Side-chain substitutions in a minibinder for glucose-inhibited division protein B

The target, glucose-inhibited division protein B from Actinomycetota (possibly one domain of it): MPGGEFVDCGAGAGLVGVLLALELPASRWTLVDASERRCDMAARAVVAAGLTARVVVEHSPIEGVASRSDAREAFDGMVARLFGPASELAECGLPLLRTGGSLVVSVSAETRRQWEGMPLRARTGCELSGQWSTQHGSFISITRVRGAPAGLPRRRAARRRVPLMQEESQQL

The starting design, an 80-residue minibinder: MVKFDKIDKNIKKVLNLVLDDADDDDDDDDGDDKKKRRIRKIRILRRVIRIARRRGGSKDYWKYLIVAVLALSNLLRDDD

The predicted pose of the binder on its target:
Amino acid sequence: MPGGEFVDCGAGAGLVGVLLALELPASRWTLVDASERRCDMAARAVVAAGLTARVVVEHSPIEGVASRSDAREAFDGMVARLFGPASELAECGLPLLRTGGSLVVSVSAETRRQWEGMPLRARTGCELSGQWSTQHGSFISITRVRGAPAGLPRRRAARRRVPLMQEESQQL
Amino acid sequence: MVKFDKIDKNIKKVLNLVLDDADDDDDDDDGDDKKKRRIRKIRILRRVIRIARRRGGSKDYWKYLIVAVLALSNLLRDDD
Repeated sequence: MPGGEFVDCGAGAGLVGVLLALELPASRWTLVDASERRCDMAARAVVAAGLTARVVVEHSPIEGVASRSDAREAFDGMVARLFGPASELAECGLPLLRTGGSLVVSVSAETRRQWEGMPLRARTGCELSGQWSTQHGSFISITRVRGAPAGLPRRRAARRRVPLMQEESQQL
Repeated sequence: MVKFDKIDKNIKKVLNLVLDDADDDDDDDDGDDKKKRRIRKIRILRRVIRIARRRGGSKDYWKYLIVAVLALSNLLRDDD
């Protein structure tokens, strides 16, 4: 039974986070989206569902949340519907997970390959921990098994120049 | 503890707020077909949540629930 702190990365109008908060009544949620319009819609949905005591909306890109020291390793669970590069979510999202915490993310065939090819444990302290295929999407989970490296997230310029998955080295 | 019927009512309120804004570009086409698609999506949501609650019971219940809600969100926003 998970109580705890959850974050929805790219929450949009809040549908996913609101539904999950209703189904997990001991949970607290931060709904993060970079769009002011979508955050306004999410805030209205939170009010309509009666959830203002345990759900907050944060108008910010996810790297803004990741830059706060009080958010590092603060979350038991993360949800994402991003289908951009897996390297960005890995760099900016995974540092938010506490040890034992998990991200559940939707993937396309391409982003699944990106996650599977990434040296997750060495670069992020996390590992793949589950997968699901349904007629309405494919999903994976990633779980933190070691502390978040102090150097992540890197500055935006470094992330754009050398994404995590491009620095592949054979190490054992 | 919240019974499933109460959750369904709150979900309908949230879906009305979100769906009325999300997909308005073909409202003039046929309102009955759009309403039928929305009702089918709501019915699928109720069934998925009910299944997740039945299968839940151990330590991974919330992950199955997250997957179910994400899959439903994909269905509700678009089918691509």

The site was largely hydrophobic, combining a target helix that carried L15, V16, L19, L20 and E23 with strands bearing V79, R81, V104, W132 and F139, and a loop holding H136. The binder's third helix spanned this surface, while its first and second helices met the target's helical side. All structures and binding effects here are model predictions, and experiments might show otherwise.

Trial 1, A71->G, was predicted to be neutral, so the starting design remained the running best. In the binder's third helix, alanine had rested against target F139, whereas glycine only grazed F139 and H136. The methyl group apparently contributed little.

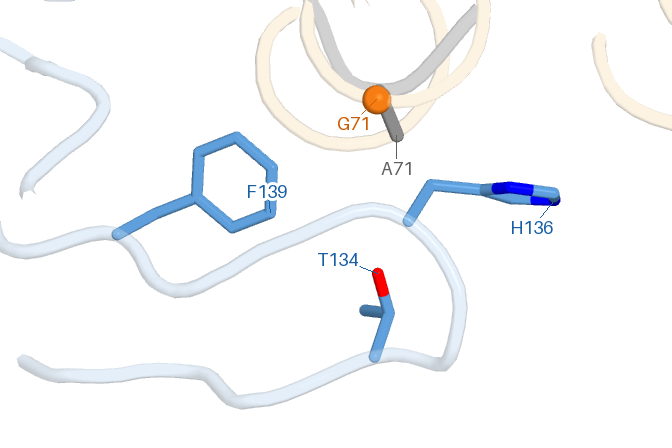
A71->G near target T134, H136 and F139, with the old side chain gray, the new one orange and target residues blue. Each close-up shows one of several predicted models, with close polar atoms joined by dashes; the text follows the consensus of the predictions, so the two can differ.

In trial 2, I11->L/R53->Q was neither favored nor disfavored by the calculation. Leucine kept the first helix's contact with target L19. Glutamine, in the second helix, gave up the salt bridge to target E23, suggesting that this charge pair was dispensable.

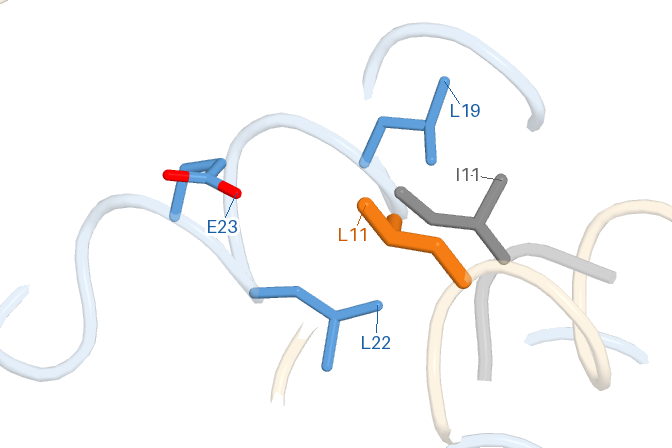
I11->L beside target L19, L22 and E23.

Trial 3, V69->P, gave a poorer predicted binder. Valine had nestled among target V16, L19 and L20, and with proline the model could not place the binder reliably. Proline lacks a backbone amide hydrogen and probably distorted the third helix in the middle of its binding face.

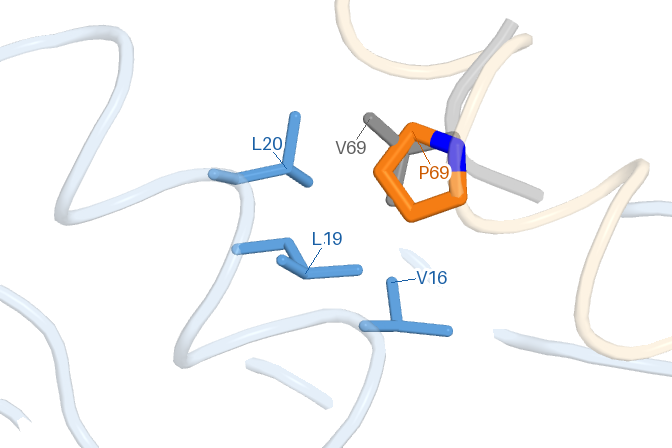
V69->P at target V16, L19 and L20.

Trial 4, A71->S/L75->E, left predicted binding about the same. Serine retained the contact with target F139 and hydrogen-bonded to T134, while glutamate added a hydrogen bond to target H136, which leucine had simply leaned against. Polar groups must shed water to form such bonds, which may explain the lack of net gain.

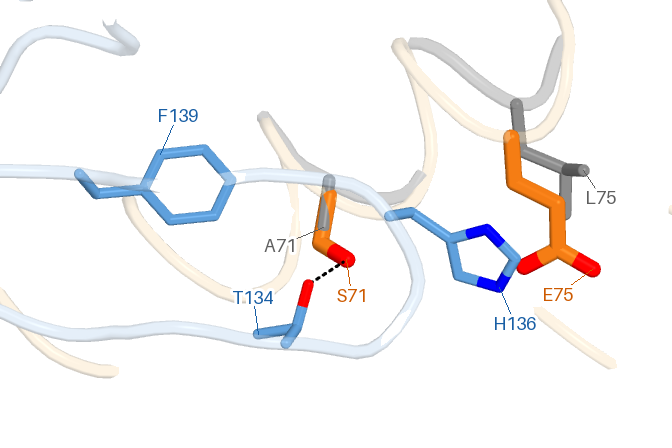
A71->S/L75->E near target T134, H136 and F139.

With A71->I/S73->Y in trial 5, the design was more likely to bind, by the model, and became the running best. Isoleucine reached target H136 as well as F139. Tyrosine gave up serine's hydrogen bond to target R81 but lay against both R81 and V16. Broader nonpolar contact plausibly helped, though neither substitution was tested alone.

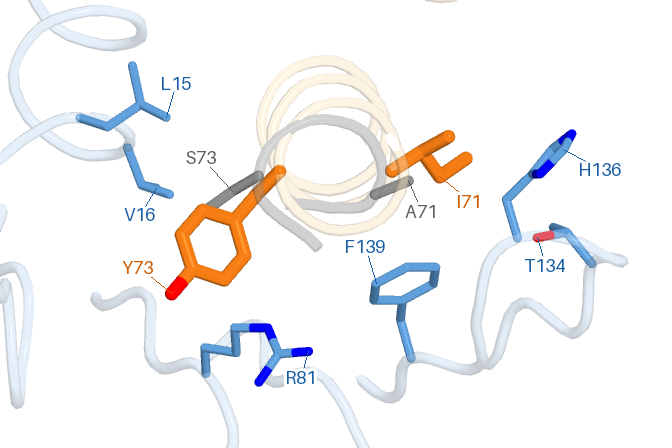
A71->I/S73->Y among target V16, R81, H136 and F139.

Trial 6, V18->Y, was predicted to be beneficial and was carried forward. In the first helix, valine had touched target A13 and L15. Tyrosine extended this contact to target G14 and A45 and hydrogen-bonded to the backbone of A13, G14 and L15. A ring tipped with a hydroxyl seems well suited to this spot, where small residues leave the target's backbone accessible.

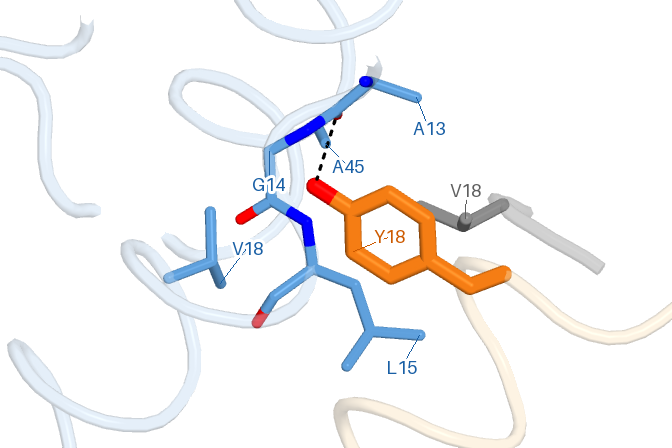
V18->Y against target A13, G14, L15 and A45.

The calculation disfavored N10->K in trial 7. Lysine preserved this first-helix position's contact with target L22 but lost asparagine's hydrogen bond to E23, forming no salt bridge in its place. Binder Y18 also slipped away from target G14, so the cost may have reflected how the helix sat as much as the lysine itself.

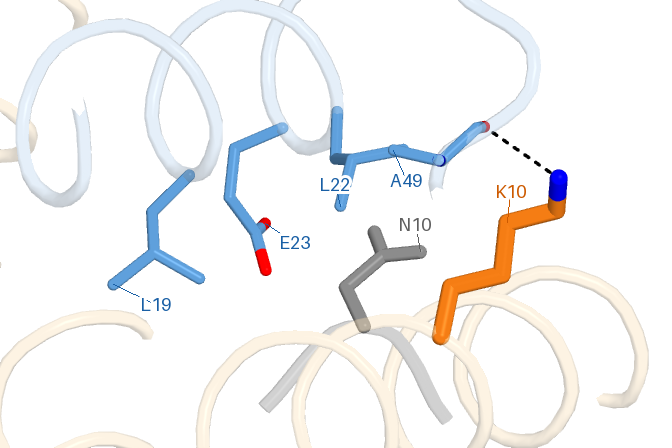
N10->K near target L19, L22, E23 and A49.

In trial 8, Y18->R/R53->F made the design less likely to bind, by the model. Arginine touched only target L15, without tyrosine's backbone hydrogen bonds, and phenylalanine abandoned the salt bridge to target E23. Since that bridge had been lost harmlessly in trial 2, removing the tyrosine was the likelier cause.

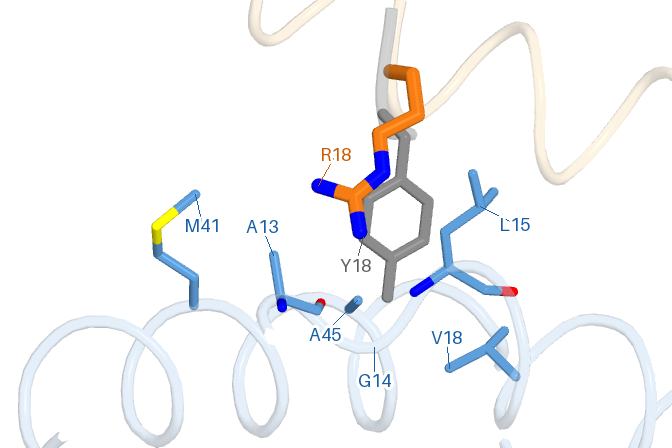
Y18->R near target A13, G14, L15 and A45.

Trial 9, D25->N, was predicted to be neutral. Neither side chain at this binder loop position made lasting contact with the target, so removing the charge had little to act on.

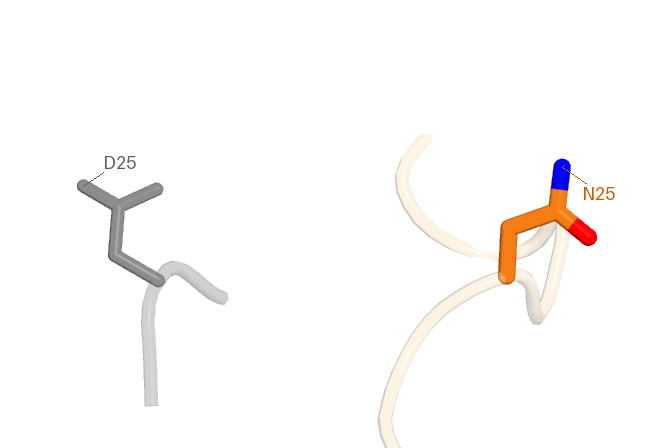
D25->N, with the old binder laid onto the new pose and no target residue close enough to draw.

Trial 10, D25->N/V67->S, was neither a better nor a poorer predicted binder. The loop again stayed clear of the target. In the third helix, serine kept valine's contacts with target W132 and F139 and hydrogen-bonded to W132, but binder N74 and L75 lost their hold on target H136. These changes may have offset one another.

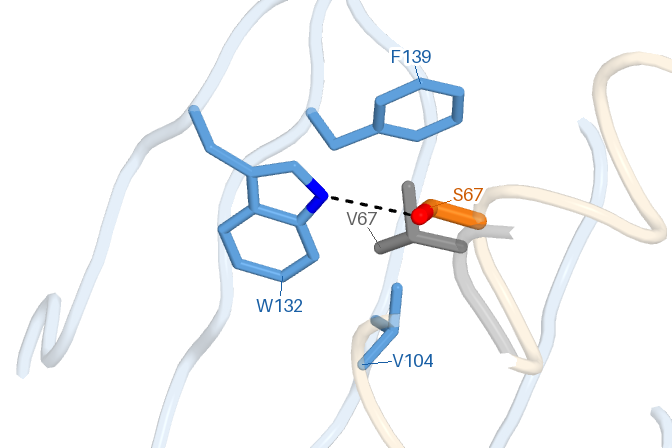
V67->S beside target V104, W132 and F139.

Trial 11, I66->A/L72->F, was favored by the calculation and became the running best. Both positions lay in the third helix. Isoleucine had contacted target L20, V79 and V104, while alanine kept only V104; phenylalanine brushed target L15 and L19, little more than leucine had done. Binder W62 gained contact with target V104, and binder K63 with target W132. A smaller residue may have let the helix settle differently, but the contacts did not clearly explain the gain or assign it to either substitution.

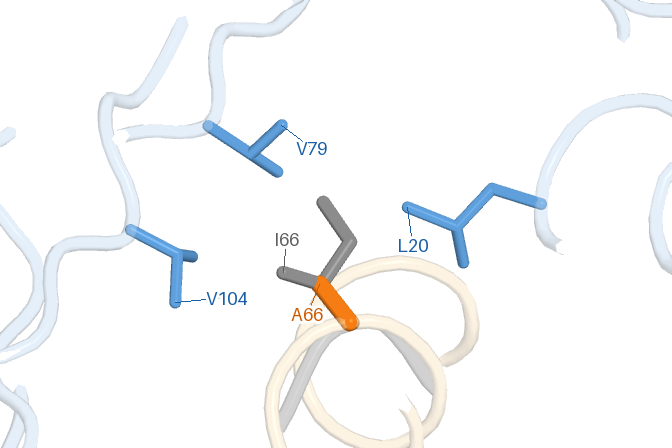
I66->A facing target L20, V79 and V104.

I49->N/L76->F, in trial 12, was predicted to be deleterious. Asparagine lost isoleucine's faint contact with target E23, and binder R53 lost its salt bridge there, although phenylalanine met target L15 more fully than leucine had. Asparagine is a weak helix former and may have unsettled the second helix, but the bulkier residue at 76 could also have been responsible.

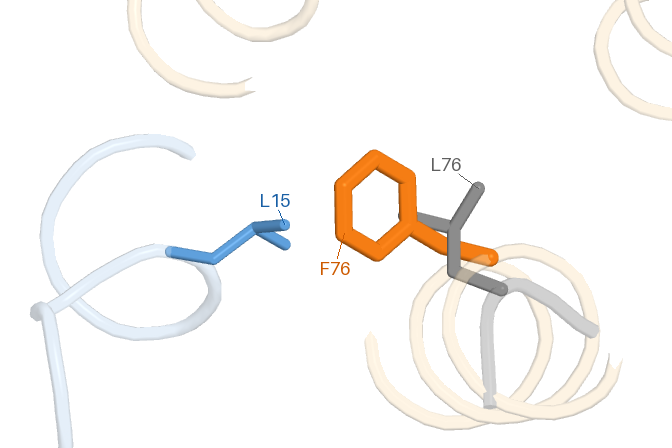
L76->F next to target L15.

Trial 13, N10->K/I49->L, produced a better predicted binder, which took over as the running best. Lysine again kept target L22 and lost the hydrogen bond to E23. Leucine lay against target E23 more fully than isoleucine had, and binder I11 gained contacts with target L19 and L22. Because lysine alone had been disfavored in trial 7, leucine was the more plausible contributor, though it was never isolated and the design had changed in between.

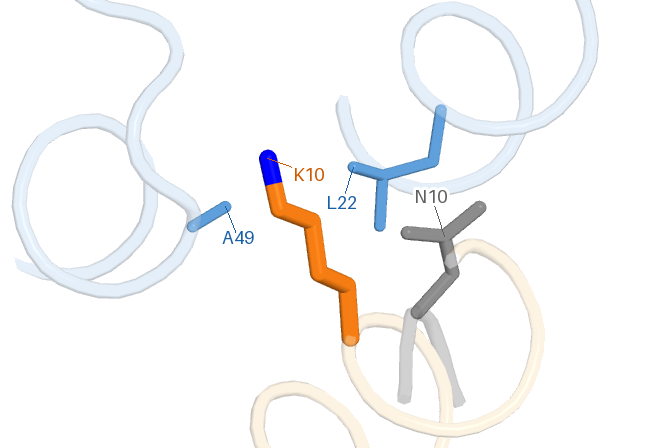
N10->K near target L22 and A49, with the old binder laid onto the new pose.

In trial 14, I44->V/R50->K was about as likely to bind as the running best, by the model. Both were conservative substitutions in the second helix, at positions that did not engage the target before or after.

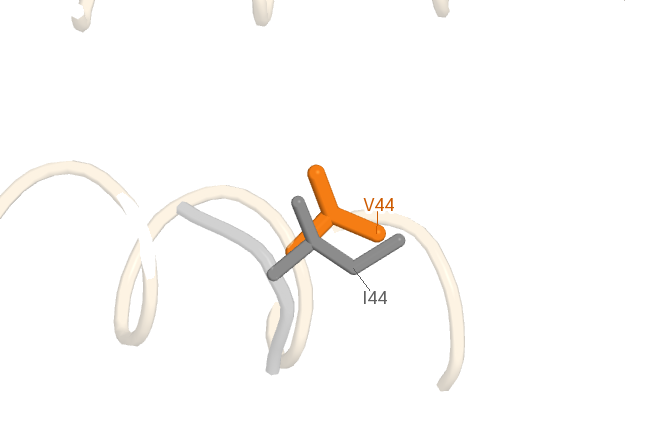
I44->V, with no target residue near enough to be drawn.

The calculation was indifferent to I44->V/I51->A in trial 15. These second-helix side chains also stayed off the target. Contacts appeared elsewhere, including binder L45 with target L19, without an evident benefit.

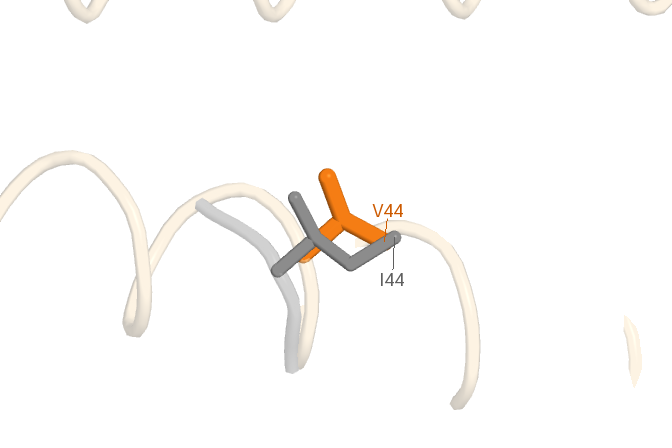
I44->V, shown without target residues because none lay close enough.

Trial 16, L65->V/V67->A, was predicted to be neutral. Valine at 65 kept target E23 and exchanged L24 for L20, while alanine at 67 still reached target W132 and F139. Binder Y61 gained a hydrogen bond to target E23 as binder K63 lost one to target S102. Both positions evidently tolerated smaller side chains.

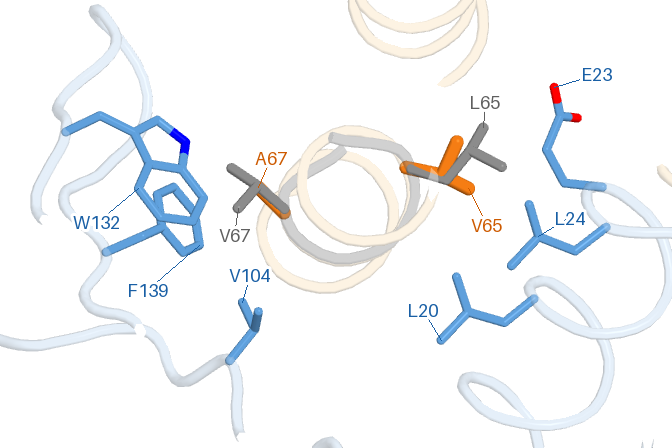
L65->V/V67->A near target L20, E23, L24, W132 and F139.

Trial 17, A66->K/N74->W, yielded a far poorer predicted binder, with no dependable bound structure. Alanine had sat against target V104, and asparagine had hydrogen-bonded to the backbone of target H136. Lysine probably forced a long, charged side chain into a hydrophobic patch, while tryptophan may have crowded the target's loop. Their separate effects were unknown.

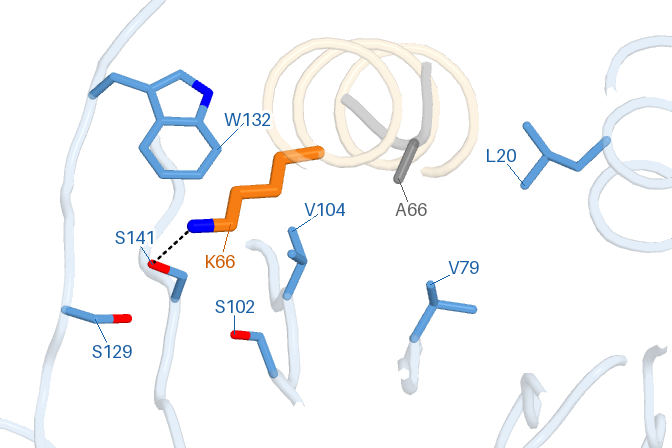
A66->K among target L20, V79, V104 and W132.

In trial 18, V14->Y made no clear difference to predicted binding. In the first helix, valine had contacted target V18, L22 and A49, whereas tyrosine met target L15, V18, L19 and A45. Binder Y18 meanwhile lost its contact and hydrogen bond with target A13, so the new ring may have gained ground at its neighbor's expense.

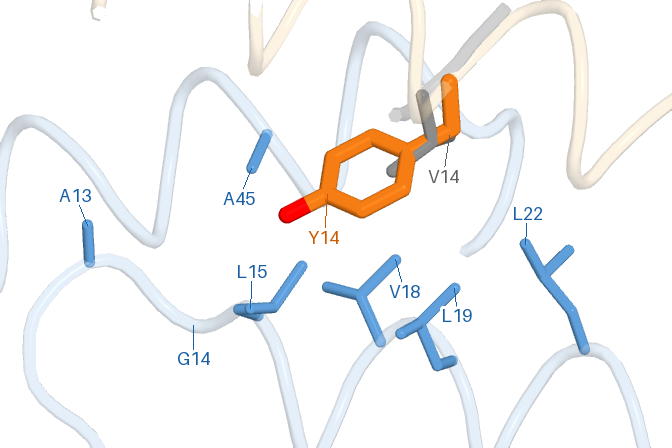
V14->Y near target L15, V18, L19, L22 and A45.

The best design overall was that of trial 13, a far better predicted binder than the start, with a confidently modelled interface. It carried N10->K/V18->Y/I49->L/I66->A/A71->I/L72->F/S73->Y.

Its sequence: MVKFDKIDKKIKKVLNLYLDDADDDDDDDDGDDKKKRRIRKIRILRRVLRIARRRGGSKDYWKYLAVAVLIFYNLLRDDD

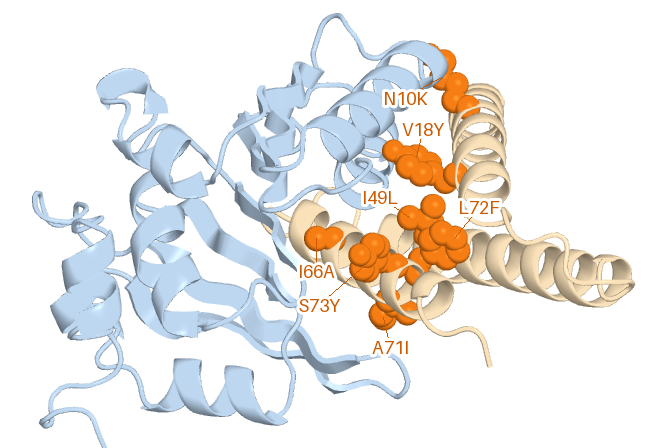
The whole final complex, with the target pale blue, the binder pale orange and side chains that differ from the start as orange spheres.

For this target, the predictions favor an intact third helix with a mostly nonpolar face: binder W62 against target F6, L24 and V104, binder V69 against target V16, L19 and L20, and binder L70 against target V16 and F139. Of these, only position 69 was varied. They also favor, as pairs, isoleucine at 71 with tyrosine at 73, covering target H136, F139, V16 and R81, and alanine at 66 with phenylalanine at 72. The clearest single preference is for tyrosine at binder position 18, offering both a ring and hydrogen bonds to the target backbone around A13 and L15. Leucine at binder position 49, beside target E23, is favored in combination with lysine at 10.

Binder positions 14, 65 and 67 appear more permissive, and the predictions show no clear reward for extra hydrogen bonds to target T134, W132 or H136, nor a need for the salt bridge to E23. They argue against proline at binder position 69 and lysine at 10 on its own, and against the pairings of arginine at 18 with phenylalanine at 53, asparagine at 49 with phenylalanine at 76 and, most strongly, lysine at 66 with tryptophan at 74.